# Tuning a nanobody against a Mesorhizobium DUF982 protein

The target was a DUF982 domain-containing protein from an unclassified *Mesorhizobium*. Its binding site lay mostly on helices, with hydrophobic side chains set among acidic and basic ones.

Target sequence, possibly one domain of the full protein: MQDVLFSHPVVLDLQPTGHRKVESAWQAIEAMQDAWPDHPGSGQAYRRALRTCRDALDGWQSGNSCRRAFVKAARAARIIAPGA

The binder was a nanobody of 119 residues, which began as: QVKLQESGGGLVQPGESLTLSCAVSVRLGSLLVVGWYRQAPGKQREMVASIFVGVLTDYLDSVKGRFTVSRDNTKNTVKLQMNSLKPEDTAIYYCNAQKLRGNSVVQYWGQGTQVTVSS

Folding the sequences together gives this model.
Amino acid sequence: MQDVLFSHPVVLDLQPTGHRKVESAWQAIEAMQDAWPDHPGSGQAYRRALRTCRDALDGWQSGNSCRRAFVKAARAARIIAPGA
Amino acid sequence: QVKLQESGGGLVQPGESLTLSCAVSVRLGSLLVVGWYRQAPGKQREMVASIFVGVLTDYLDSVKGRFTVSRDNTKNTVKLQMNSLKPEDTAIYYCNAQKLRGNSVVQYWGQGTQVTVSS
């Protein structure tokens, strides 16, 4: 596995810790492991994001695909920062 | 270091069930992957079942529908329920854990437990 950078950061609004900047597939997986409000099994968007980011680390998906899936999961969990 | 200890192997007849258990020395939530591999004599070690980030489960095609992997965060154990066992399931079964360390993945292995399904 090798980390894959996002073209643009994703900023999460996590309570109580505040904002968290996510810049890569590794960081996305860490956030989904440690910071997601309805973990584990938080629905289809969460599971798809984990799979897409795992596939990106294995070289089967792009950083852009991983980022898009991660943003969809963060929006479904209502933790995406406004204006992101 | 992550220590893994398997138990629950043994000799069974075709069609019977067996539950493998793996005691894990660290909090399961700190691990990227937990799962089970097996190796039959003269064959390569193969993934049987895995749990990624406690959520995504994957299975070897030949065990789908018969085997179920799960984890118990309270007891820090990973289990493999094996139903409808066949002689071709005979192997040493290894517990596996993978932990993210920087930009790389570190793997940990148990000693293995023998499962024998009589023909």

Numbering runs sequentially along each chain, without an antibody scheme. All structures and binding outcomes here are predictions from a modelled interface, and none was measured.

At the start, the nanobody's first binding loop, CDR1, hydrogen-bonded to target Gln33. CDR2 lay across target Ile29, Tyr46 and Leu50 and the nearby Arg47, Arg51 and Arg54, while CDR3 met target Trp26 and Met1. A script chose the mutations, applying each step to the best design so far.

## Step 1: S30D and G102Y

When S30D and G102Y were applied, binding was predicted to strengthen, and both were kept. In CDR1, Asp30 only grazed target Gln33, as serine had. In CDR3, neither Gly102 nor Tyr102 made a lasting contact with the target. The contacts did not explain the gain.

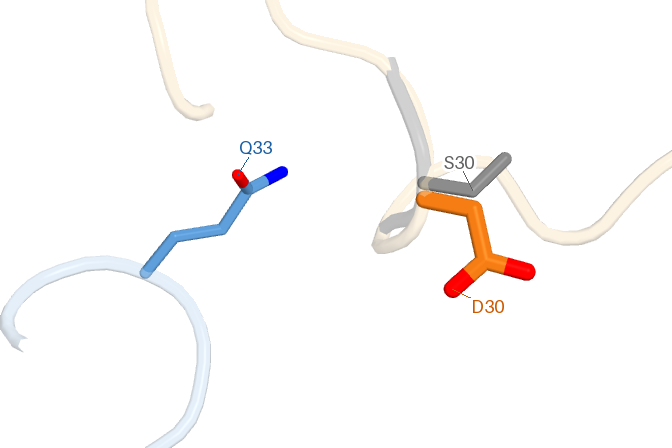
S30D near target Gln33, with the old side chain in gray, the new one in orange and the target residue in blue. Dashes in these pictures mark polar contacts in a single prediction; the description keeps to bonds found in a majority of the models.

## Step 2: D58R

For the D58R variant, predicted affinity declined. The binder's Asp58, in CDR2, had formed a salt bridge with target Arg54. Arginine found a new partner in the target's own Asp58, but also pressed its positive charge against Arg54. Repulsion and the lost bridge probably outweighed the new pairing, and aspartate stayed.

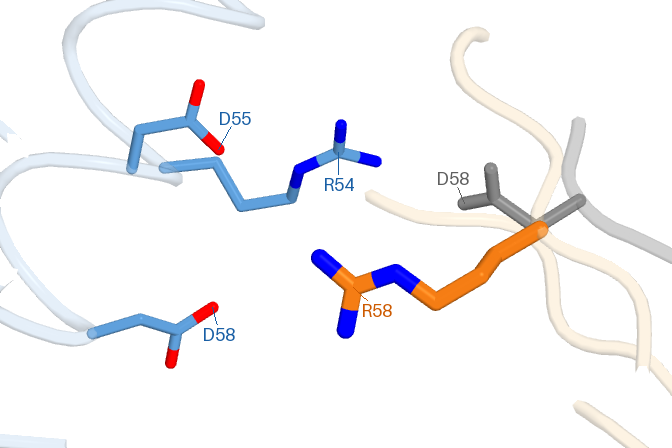
The binder's D58R mutation beside target Arg54, Asp55 and Asp58.

## Step 3: L56D

The L56D variant was predicted to bind far more weakly than the best design so far and was dropped. Leu56 in CDR2 had rested against target Arg47, Leu50 and Arg51; with aspartate, no reliable binding pose emerged. An acid might seem a natural partner for arginines, but leucine was probably using their hydrocarbon stems, along with Leu50, as a greasy surface.

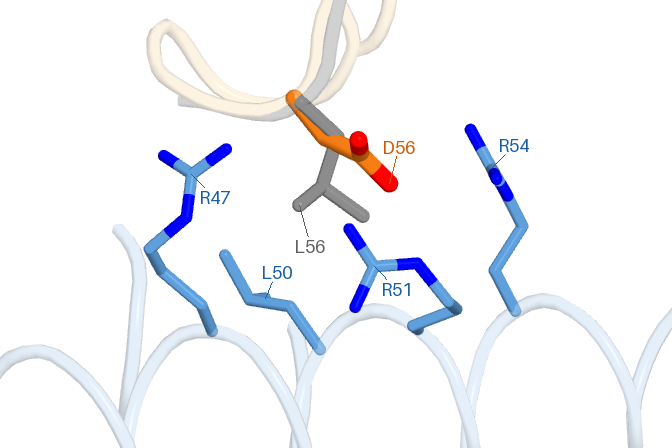
L56D laid onto the earlier design's pose, with target Arg47, Leu50, Arg51 and Arg54.

## Step 4: V53I and V55E

With V53I and V55E, the complex was expected to form far less readily, and neither was kept. In CDR2, Val53 had touched target Gln33 and Leu50, while Val55 had nestled against target Tyr46, Arg47 and Leu50, with a backbone hydrogen bond to Arg47. The variant could not be placed with confidence. Extra bulk at 53, charge at 55 or both could have been responsible.

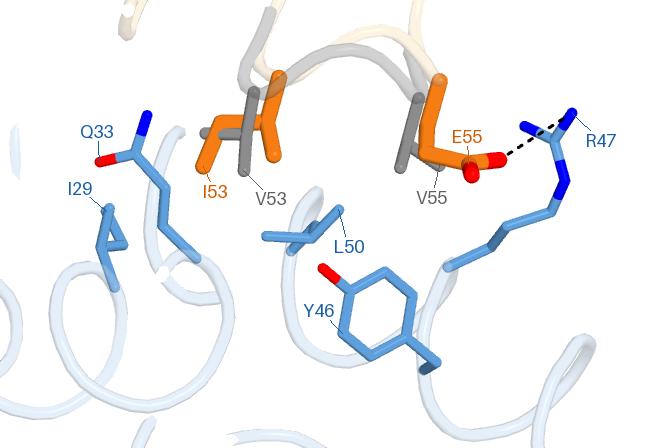
V53I and V55E among target Ile29, Gln33, Tyr46, Arg47 and Leu50.

## Step 5: N103D

When N103D was applied, modelled binding weakened, so asparagine stayed. Asn103 in CDR3 had brushed target Asp3 and Trp26, whereas aspartate only skimmed target Met1. The new negative charge may have been unwelcome near Asp3.

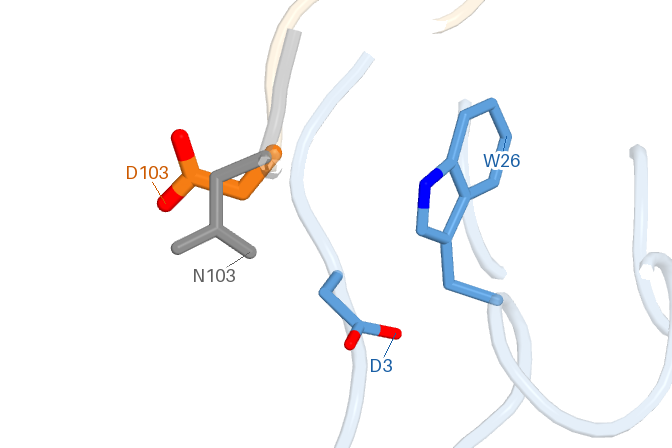
N103D beside target Asp3 and Trp26.

## Step 6: V53I and L56Y

For the variant with V53I and L56Y, predicted affinity fell sharply, and both were discarded. Binder Val53 and Leu56 had shared target Leu50, with Leu56 also meeting Arg47 and Arg51. No convincing pose remained. Larger side chains may have crowded this patch, though neither mutation was tested alone.

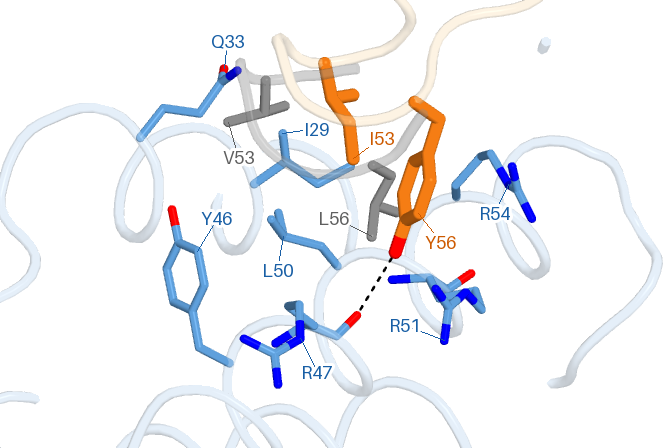
V53I and L56Y with target residues including Gln33, Arg47, Leu50 and Arg51.

## Step 7: Y102G

The Y102G variant had weaker computed binding than the best design so far, so tyrosine stayed. Because this undid only one mutation from step 1, it showed that binder Tyr102 contributed in its own right. Neither residue held a steady contact with the target, so any explanation, such as an effect on the shape of CDR3, remained a guess.

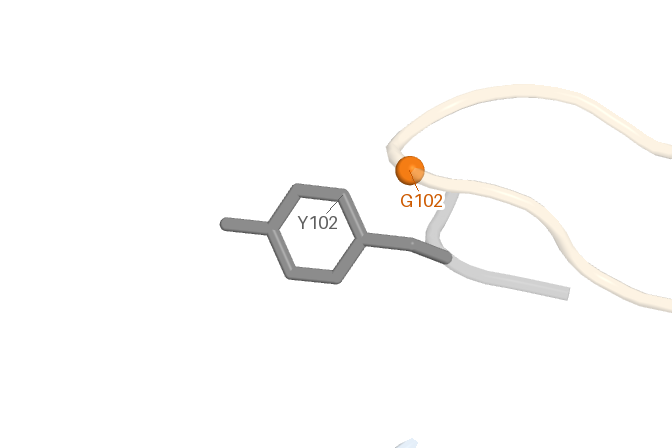
Y102G, with no target residue close enough to be drawn.

## Step 8: L56E

After L56E, the complex was predicted to form far less readily, and leucine was retained. Its packing against target Arg47, Leu50 and Arg51 gave way to an uncertain pose. Glutamate reaches farther than aspartate, yet both brought large losses, supporting the idea that this position needed a nonpolar side chain.

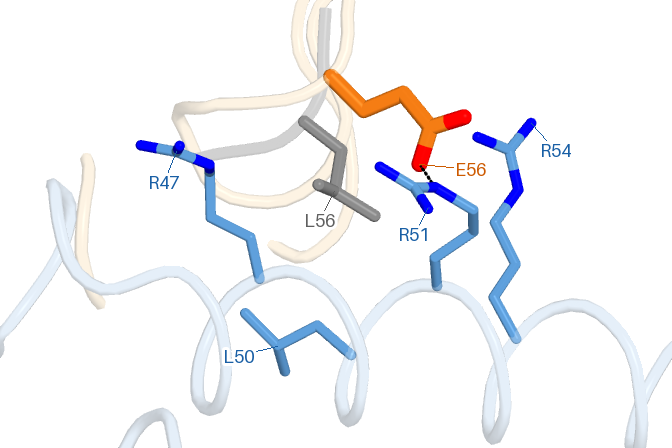
L56E facing target Arg47, Leu50, Arg51 and Arg54.

## Step 9: N103E and S104T

When N103E and S104T were applied, predicted binding weakened, and neither was carried forward. In CDR3, Glu103 kept a faint contact with target Asp3, but both positions lost their light touch on target Trp26. An acid near Asp3 may again have hurt, although the effect of threonine could not be separated out.

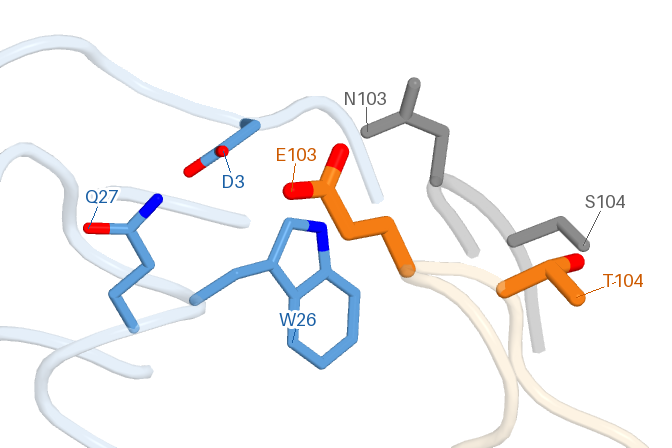
N103E and S104T near target Asp3, Trp26 and Gln27.

## Step 10: L100V

For the L100V variant, computed affinity declined, and the mutation was set aside. Leu100 in CDR3 had leaned on both Trp26 and Glu30 of the target. Valine reached only Trp26, suggesting that the shorter side chain covered too little of the helix.

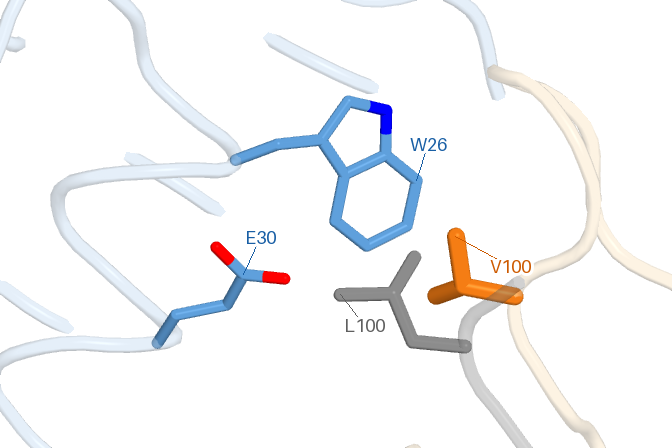
L100V beside target Trp26 and Glu30.

## Step 11: D58N

The D58N variant was predicted to bind more weakly than the best design so far and was not kept. Binder Asn58 lost the salt bridge to target Arg54 and found no stable contact in its place. Since asparagine is nearly the same shape as aspartate, the negative charge was probably what mattered.

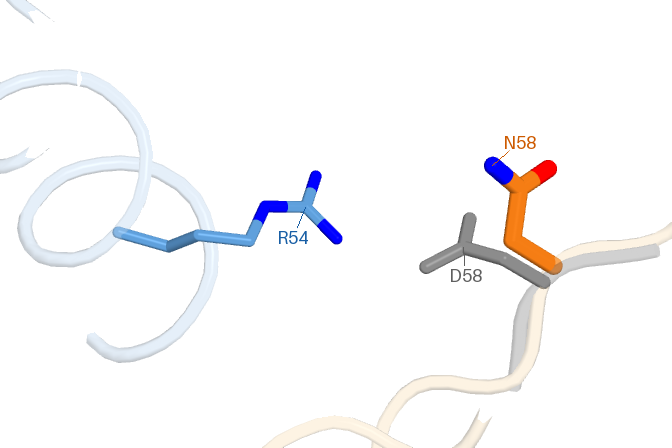
The binder's D58N mutation next to target Arg54.

## Step 12: V55L and V105F

With V55L and V105F, the complex was expected to form much less readily, so both valines stayed. Binder Val55 had fitted against target Tyr46, Arg47 and Leu50, and Val105 in CDR3 against target Trp26. The variant had no dependable pose. Both replacements were hydrophobic but larger, pointing to a problem of fit at one or both positions.

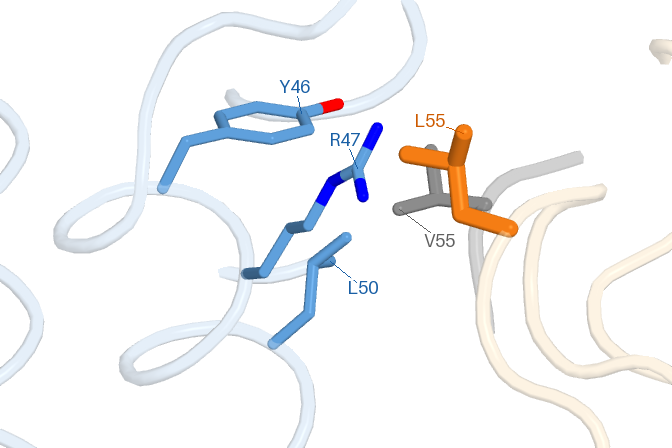
V55L among target Tyr46, Arg47 and Leu50.

## Step 13: F52L

When F52L was applied, modelled binding weakened greatly, and the mutation was rejected. Phe52 in CDR2 had lain against target Ile29 and Arg54, while the leucine variant could not be positioned reliably. An aromatic ring can offer a broad face to both a hydrocarbon and an arginine, a role leucine probably could not fill.

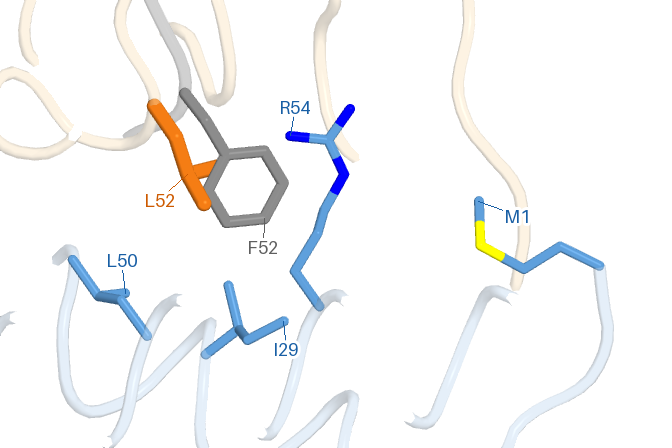
F52L with target Met1, Ile29, Leu50 and Arg54.

## Step 14: D30E

For the D30E variant, predicted affinity held about steady, and Asp30 remained in the binder. Either acid made only glancing contact with target Gln33, consistent with a peripheral position where a little extra length hardly mattered.

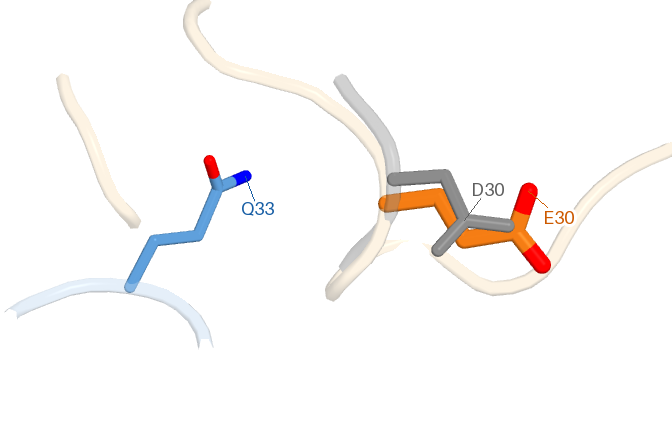
The binder's D30E mutation near target Gln33.

## Step 15: L100R

The L100R variant was predicted to bind more strongly than the best design so far and took its place. Binder Arg100 preserved leucine's packing against target Trp26 and Glu30, then added salt bridges to Glu30 and Asp34 and a hydrogen bond to Gln33. Its long stem apparently did leucine's job while its charged tip reached the acidic part of the helix.

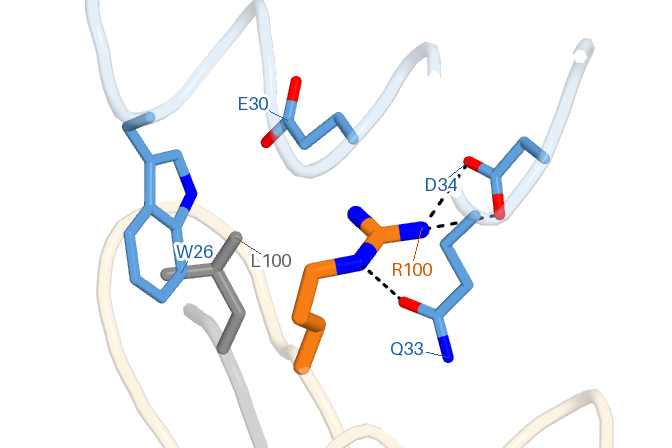
L100R with target Trp26, Glu30, Gln33 and Asp34.

## Step 16: G29Y and F52V

After G29Y and F52V, the complex was predicted to form far less readily, and both were dropped. The backbone of Gly29 in CDR1 had hydrogen-bonded to target Gln33, and binder Phe52 had covered target Ile29 and Arg54. No trustworthy pose emerged. Loss of the ring was a plausible cause given step 13, but tyrosine's share was unknown.

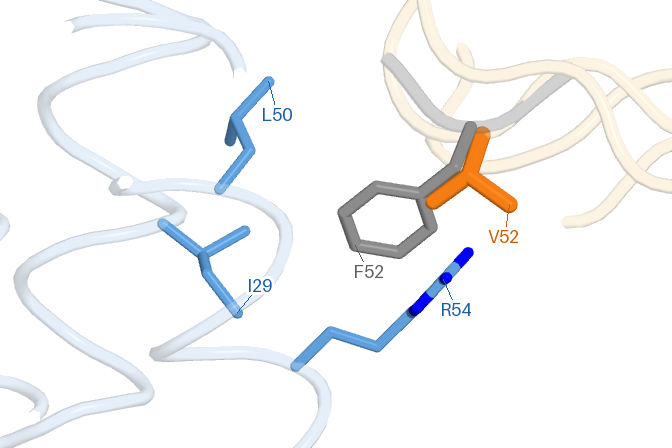
F52V laid onto the earlier design's pose, with target Ile29, Leu50 and Arg54.

## Step 17: L56W and V105M

When L56W and V105M were applied, computed binding weakened sharply, and neither was retained. Binder Leu56 had sat against target Arg47, Leu50 and Arg51, and Val105 against target Trp26; the variant's placement was uncertain. Tryptophan may have been too bulky, although, like tyrosine in step 6, it came with a second mutation.

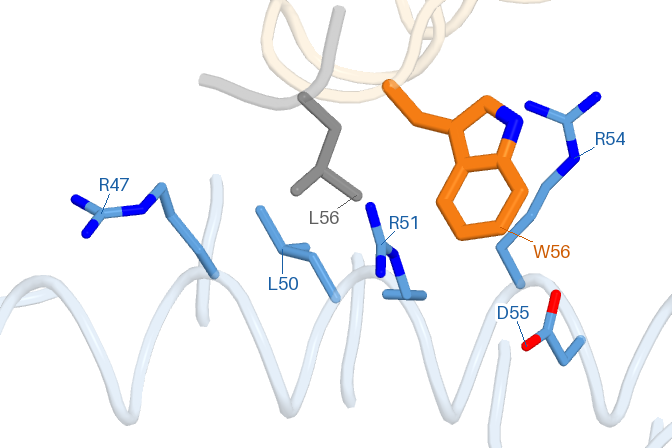
L56W beside target Arg47, Leu50, Arg51, Arg54 and Asp55.

## Step 18: N103L

With N103L, the complex was predicted to form far more readily, and the mutation was kept. In the design carrying Arg100, binder Asn103 had made no persistent target contact. Leucine settled against target Met1, Asp3 and Trp26, and its backbone hydrogen-bonded to that of Met1. Nonpolar packing probably drew CDR3 and the start of the target chain close enough for their backbones to pair.

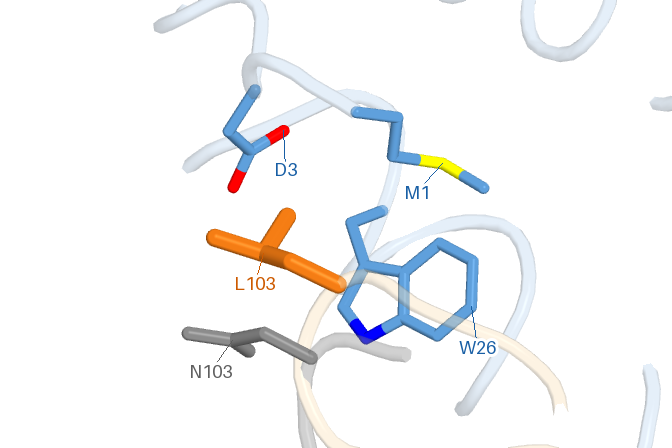
N103L with target Met1, Asp3 and Trp26.

## The final design

The best design overall came from step 18 and carried S30D, L100R, G102Y and N103L. It had a confidently modelled interface and was predicted to bind far better than the starting nanobody.

Final sequence: QVKLQESGGGLVQPGESLTLSCAVSVRLGDLLVVGWYRQAPGKQREMVASIFVGVLTDYLDSVKGRFTVSRDNTKNTVKLQMNSLKPEDTAIYYCNAQKRRYLSVVQYWGQGTQVTVSS

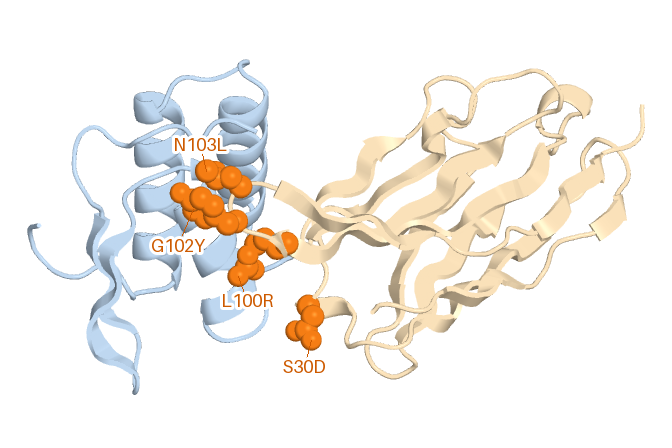
The final complex, with the target in pale blue, the binder in pale orange and side chains that differ from the start as orange spheres.

## What this target wants from a binder

The predictions favored a closely fitted, hydrophobic CDR2: an aromatic Phe52 against target Ile29 and Arg54, compact valines at 53 and 55, and Leu56 against target Leu50 and its neighboring arginines. They also favored an acid at binder position 58 to pair with target Arg54. In CDR1, the backbones of Gly29 and Leu31 held target Gln33, while position 30 accepted either acid.

The clearest predicted gains came in CDR3. Position 100 did best with a long, positive side chain that lay on target Trp26 and reached Glu30 and Asp34. Position 103 did best with hydrophobic leucine against target Met1 and Trp26. Tyrosine was preferred to glycine at 102, for reasons the contacts did not reveal.

The predictions argued against acids at binder positions 56 and 103, shortening residue 100, and removing the ring at 52 or the negative charge at 58. Larger residues at 53, 55 and 56 also looked risky, though the evidence on bulk came from paired mutations. Around the target's arginines, the favored combination was the salt bridge from binder Asp58 with snug nonpolar packing beside it.